Client: The target is a winged helix-turn-helix transcriptional regulator from Actinomycetes.

Target sequence: MLTLTLKHLQRSGLVDRTAYAEVPPRVEYSLTGLGASLLSAIEHLAAWSSEHRTEVRRQQDAYDKSATRSA

Starting minibinder: SEEEFRKELVRRLFLILALYRRARGLRGDPKAKREQEDLLEFLASFAGFSEEEKRRLREFVAAAESAEDIEFVFDAEALLQ

Here is the predicted structure of the unmutated complex.
Amino acid sequence: MLTLTLKHLQRSGLVDRTAYAEVPPRVEYSLTGLGASLLSAIEHLAAWSSEHRTEVRRQQDAYDKSATRSA
Amino acid sequence: SEEEFRKELVRRLFLILALYRRARGLRGDPKAKREQEDLLEFLASFAGFSEEEKRRLREFVAAAESAEDIEFVFDAEALLQ
């Protein structure tokens, strides 16, 4: 379903689609300015997730132990 | 539904990221791969993905990384300014 998801990104103004009349036909997708701003946010989340992975896992383990029914 | 909307947003985010990293030549980079997996686990858990749905998301990302019929162009210098 890559094509469907790409259509949704295009519909939201996040990517542009350019078709070239070649043989075989060539289609390119590029980020819009809006798409670039979203990518910046995604990159921030990726960095945050990697930086805090161990601490988040530690907190999840602690919660699971305290939230586990003592039954 | 709200849950399906959140899951669709996660798929869209990962498509952008996968295509961007492919365009950067980072497809085989272990650090980039590790960062992507860490983000996937965090966001998918946040959005309520089941383990099967996470597997499908990983397959979707892998398909985006290997899809030679999709050209994604990116001007890194224009973005970073």

Consultant: All the structures and binding outcomes we discuss are computed predictions, not measurements.

Client: The first trial is F42W/A67V. Binder F42, in helix 2, rests against target W48, while A67, in a binder loop, grazes target L2.

Consultant: It scores below the starting design, with no reliable pose to inspect. One of the larger side chains may not fit, but the two mutations cannot be separated.

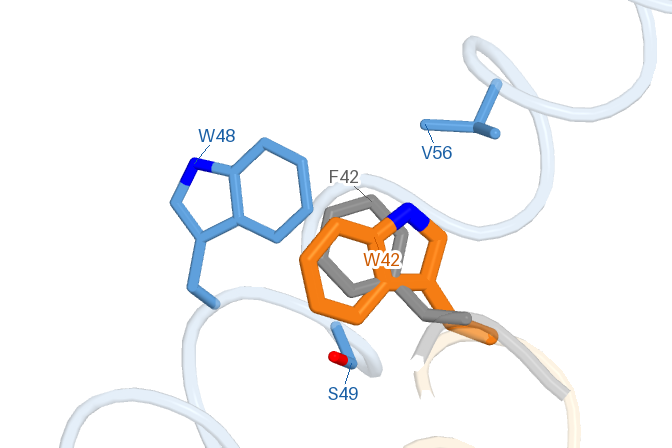
F42W beside target W48, S49 and V56, with the old side chain gray, the new one orange and target residues blue. Only one of the repeated predictions is pictured each time, with dashes for its possible hydrogen bonds; the description keeps to bonds found in a majority of the models.

Client: What about F72I? That loop phenylalanine lies against target Y29 and L31.

Consultant: This also scores below the start, and its placement is uncertain. A flat aromatic ring probably covers that patch better than a branched side chain.

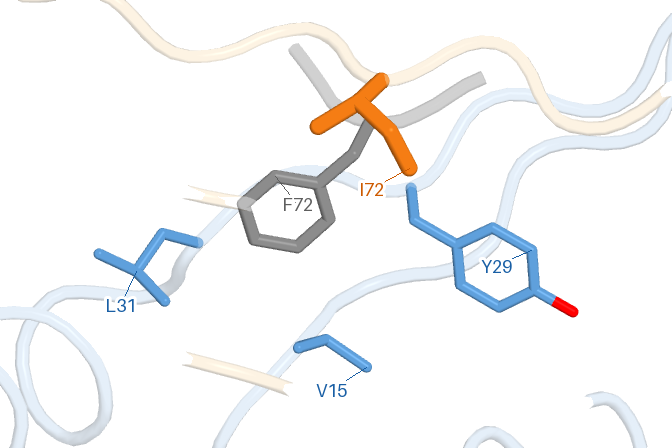
F72I with target V15, Y29 and L31.

Client: In L39E/A64R, the helix 2 leucine touches target L45 and A46, and the helix 3 alanine touches target L2.

Consultant: The pair falls far below the start and has no dependable pose. Both mutations put charge against nonpolar surface, so either could be responsible.

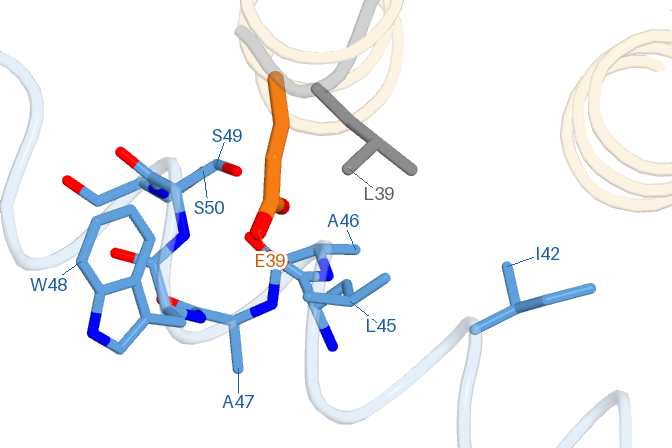
L39E laid onto the earlier pose, near target I42, L45 and A46.

Client: R12M replaces a helix 1 arginine that contacts target T5, H8 and L9 and hydrogen-bonds to that histidine.

Consultant: It scores above the start and becomes the parent sequence, on which further mutations are made. Methionine keeps the same neighbours, while binder E8 takes over hydrogen bonding to target H8. A flexible, uncharged chain seems to suit this partly nonpolar patch.

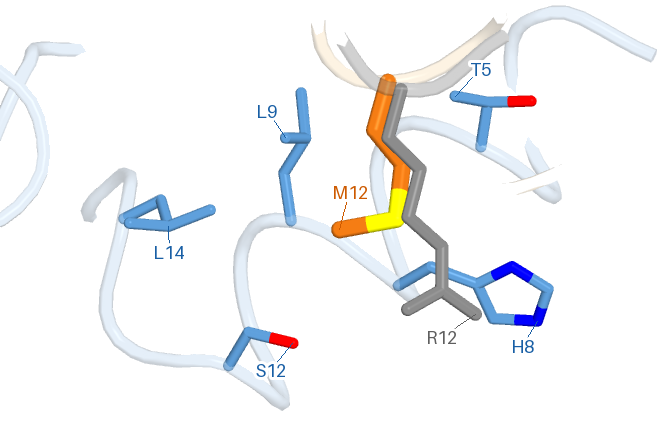
R12M among target T5, H8 and L9.

Client: Next is E8A/L15E/E35N/A64I. In binder helix 1, E8 hydrogen-bonds to target T5 and H8, and L15 meets target T5, L6 and L9. Binder E35, in helix 2, touches target S50, and binder A64 brushes target L2.

Consultant: The result is far below the parent sequence, with no trustworthy pose. Burying a charge at binder position 15 is a plausible cause, as is removing the hydrogen-bonding glutamate, but neither is isolated.

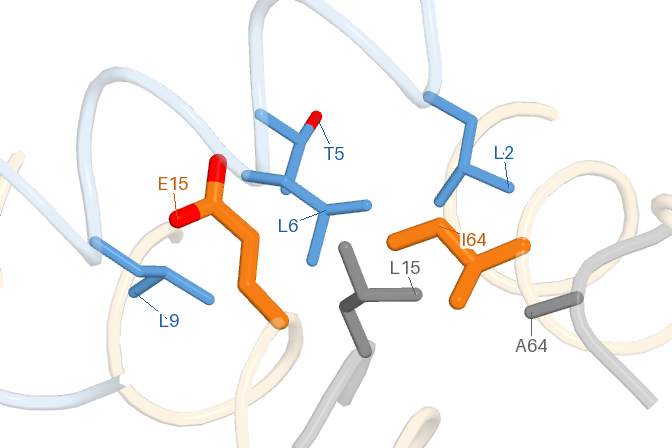
L15E and A64I near target L2, T5, L6 and L9.

Client: And L15I/L79I? The first leucine again covers target T5, L6 and L9; the second, in helix 4, contacts target L31 and A36.

Consultant: That scores far below the parent sequence. Binder I15 touches target L2 and T5, leaving L6 and L9, and binder I79 only skims target A36. Isoleucine branches closer to the backbone, so shape probably matters at one or both sites.

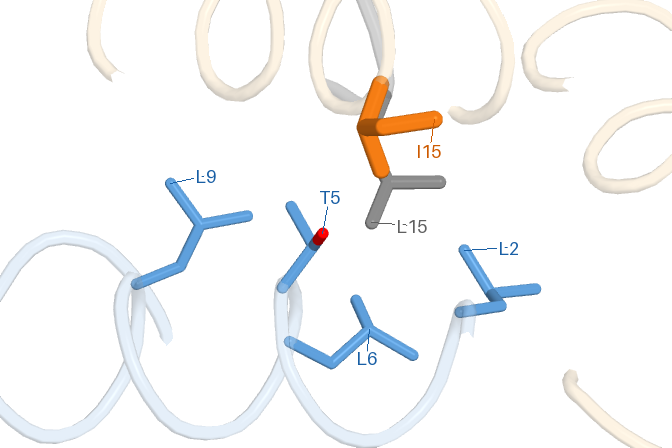
L15I with target L2, T5, L6 and L9.

Client: L17R changes a helix 1 leucine that sits against target I42. How does it fare?

Consultant: It scores above the parent sequence and is carried forward. Arginine keeps target I42, adds target L39 and forms a salt bridge with target E43. Its long stem apparently stands in for leucine while its tip reaches the acid beside the hydrophobic patch.

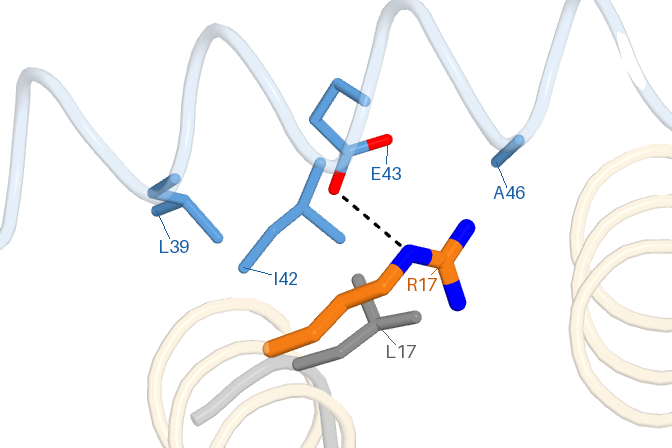
L17R beside target L39, I42 and E43.

Client: In F46Q/E71S, binder F46 in helix 2 has no consistent target contact. Binder loop residue E71 forms a salt bridge with target R26, lies against the like-charged target E28 and pairs its backbone with target Y29.

Consultant: Together they score above the parent sequence, and both are kept. Serine loses the salt bridge but retains the backbone hydrogen bond and the contact with target E28. Binder Q46 just reaches target Q60, and binder F42 gains target V56. Relief of charge repulsion may help, though either mutation could account for the gain.

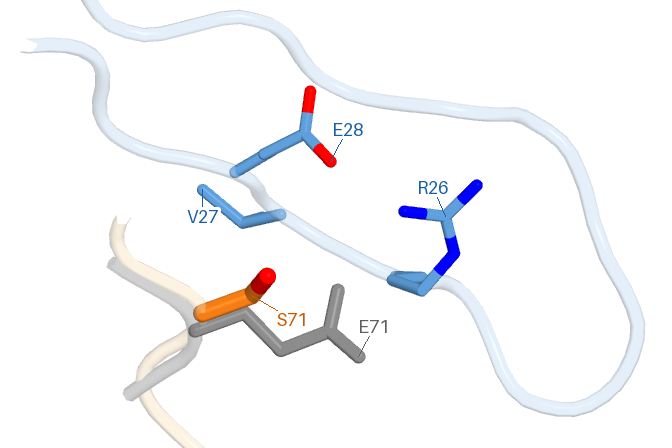
E71S alongside target R26, V27 and E28.

Client: What does E35Q do? The binder's glutamate sits near another acid, target E43.

Consultant: It scores level with the parent sequence and is not adopted. Glutamine settles against target A46, but the repulsion it removes apparently costs little.

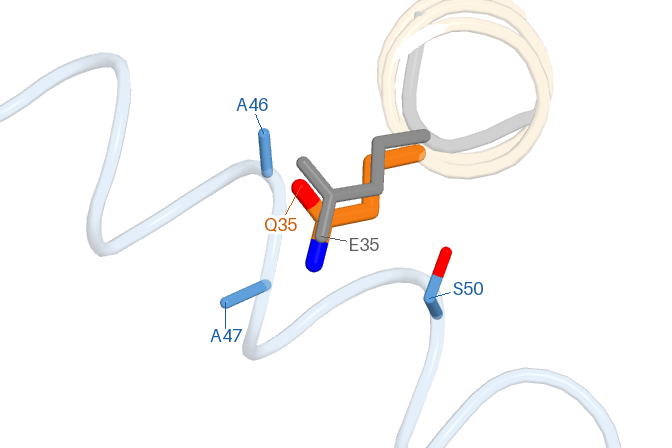
E35Q near target A46, A47 and S50.

Client: A78L enlarges a helix 4 alanine that has no lasting contact with the target.

Consultant: The outcome is essentially unchanged, so the parent sequence stays. Leucine grazes target L31, while binder L79 loses that contact and binder R21 loses a salt bridge to target E43. Gains and losses may cancel.

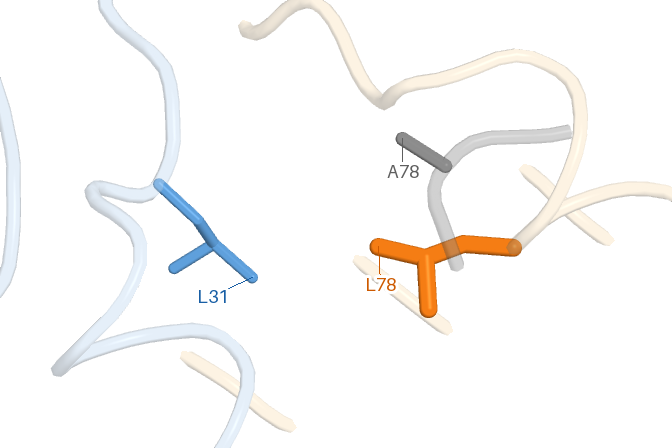
A78L by target L31, with the old binder laid onto the new pose.

Client: Consider E8R/L13M/R17N/S71R. Binder E8 hydrogen-bonds to target T5 and H8, and binder L13 touches target L38 and I42. Binder R17 contacts target L39, I42 and E43, and binder S71 meets target E28 and Y29.

Consultant: This lands far below the parent sequence and cannot be placed reliably. Disrupting helix 1's hydrogen bonds and salt bridge could explain it, but no single mutation can be blamed.

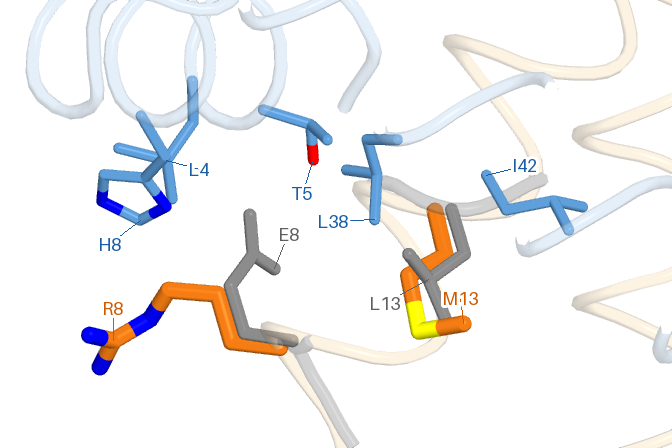
E8R and L13M laid onto the earlier pose, near target T5, H8, L38 and I42.

Client: How about M12A/L15A/I16L/E35Q? Between them, binder M12 and L15 cover target T5, L6, H8 and L9. Binder I16 touches target L9, L14, V15, L31 and L39, and binder E35 neighbours target E43.

Consultant: It scores far below the parent sequence. Binder A12 keeps only target L9, binder A15 scarcely reaches the target, and binder L16 retains just target L9 and L39. Binder E8's hydrogen bonds also disappear. Since E35Q alone is neutral, thinner packing along helix 1 is the likely cause.

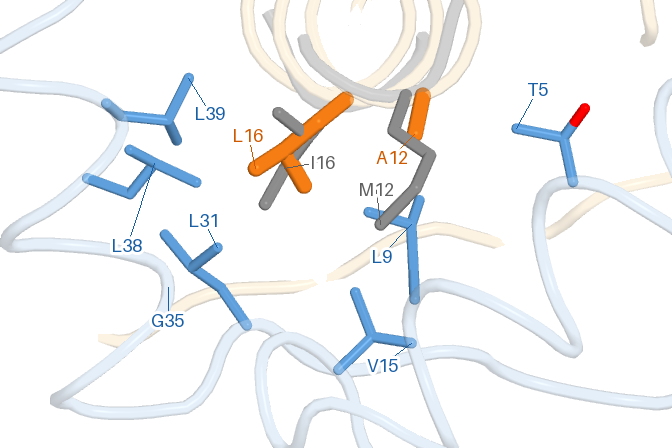
I16L and M12A with target T5, L9, V15, L31 and L39.

Client: Then comes L13I/E35Q/F74V/A78L. Binder L13 contacts target L38 and I42, and binder loop residue F74 touches target L31. Binder E35 is still near target E43, and binder A78 has no steady partner.

Consultant: The combination scores above the parent sequence, and all four mutations carry forward. Binder I13 touches target I42, binder Q35 meets target A46, and binder V74 keeps target L31. Binder L78 now covers target L31, T32 and A36 as binder L79 withdraws. E35Q and A78L are each neutral alone, so the gain presumably involves the other mutations or their interplay. Perhaps the smaller valine makes room for the new leucine.

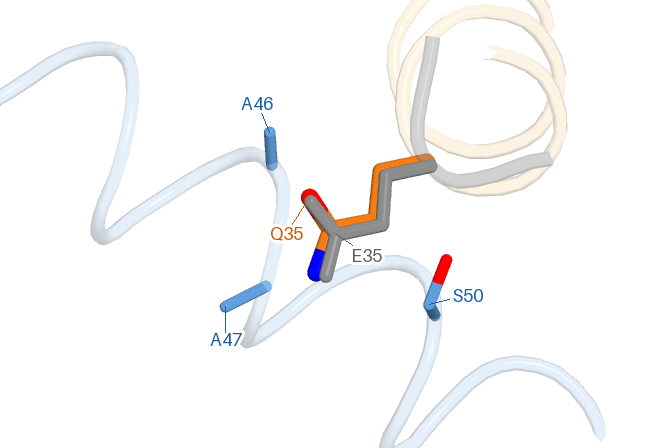
E35Q beside target A46, A47 and S50.

Client: V74I adds a carbon to that loop valine, which rests on target L31.

Consultant: It roughly ties with the parent sequence, so valine stays. Isoleucine touches the same residue, and binder L78 loses target A36. The extra bulk seems to offer nothing.

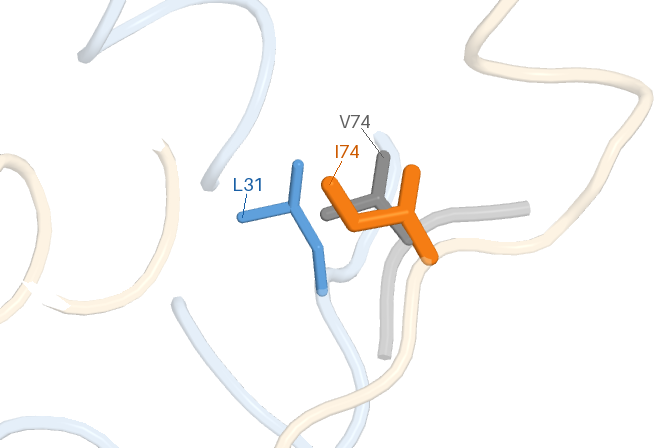
V74I next to target L31.

Client: What happens with M12I? The methionine lies across target T5, H8 and L9.

Consultant: The variant scores below the parent sequence. Isoleucine keeps target H8 and L9 but misses T5, and binder Q35 and L78 also lose contacts. Methionine's longer, unbranched chain probably spans this site better.

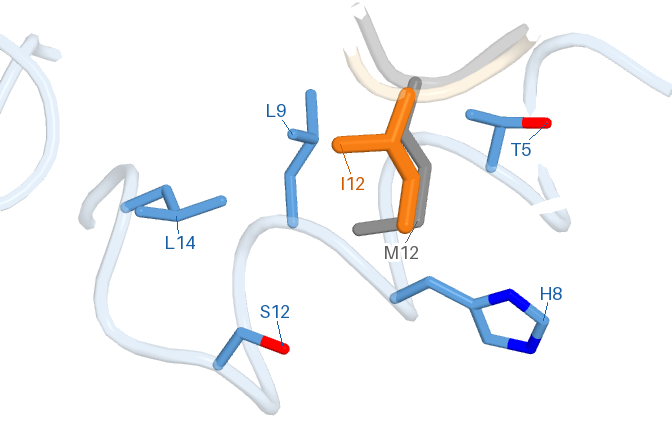
M12I among target T5, H8 and L9.

Client: And L39R, at the helix 2 leucine against target L45 and A46?

Consultant: It drops far below the parent sequence. Arginine keeps target A46 and gains a salt bridge with target E43, but leaves target L45, and helix 1 loses contacts too. The new charge pair apparently cannot repay the lost packing. A need for a nonpolar residue here would also fit the trial containing L39E.

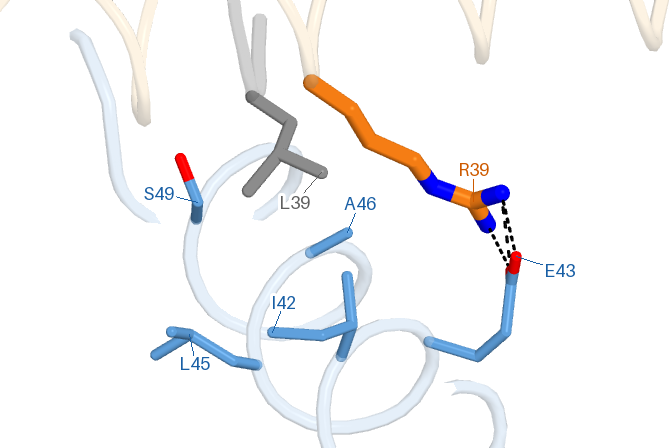
L39R near target E43, L45 and A46.

Client: Which design is best overall?

Consultant: The one carrying R12M/L13I/L17R/E35Q/F46Q/E71S/F74V/A78L. It scores far above the start, and its interface is predicted with confidence.

Final sequence: SEEEFRKELVRMIFLIRALYRRARGLRGDPKAKRQQEDLLEFLASQAGFSEEEKRRLREFVAAAESAEDISFVVDAELLLQ

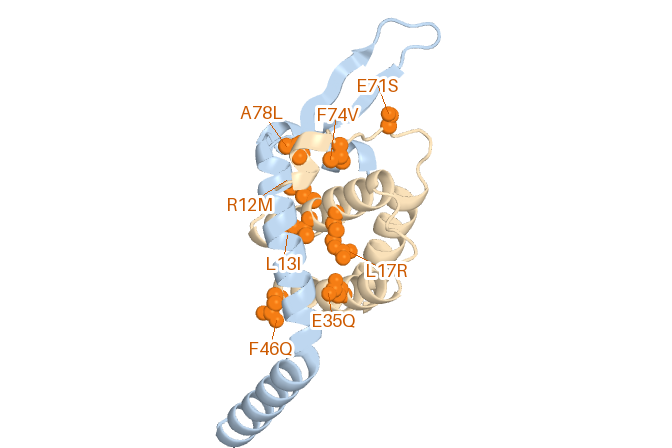
The whole final complex, with the target pale blue, the binder pale orange and side chains that differ from the start as orange spheres.

Client: So what does this target want from a binder?

Consultant: The predictions favor a closely fitted hydrophobic core. On binder helix 1, that means flexible M12 and the aliphatic L15 and I16 around target L9. On helix 2, it means leucine at 39 against target L45 and phenylalanine at 42 against target W48. The binder's loop pairs its backbone with the target strand through S71 and V73, with an aromatic ring favored at 72. Valine and isoleucine serve about equally at binder position 74, which shares target L31 with binder L78.

Around that core, the favored design has matched polar partners: binder E8 with target T5 and H8, binder R17 with target E43, and the unvaried binder D38 with target R53.

The predictions argue against charge at binder position 39 and isoleucine at 12 or 72. Less certainly, because those mutations come in groups, they also disfavor replacing binder L15, trimming helix 1's core to alanine or removing its polar contacts.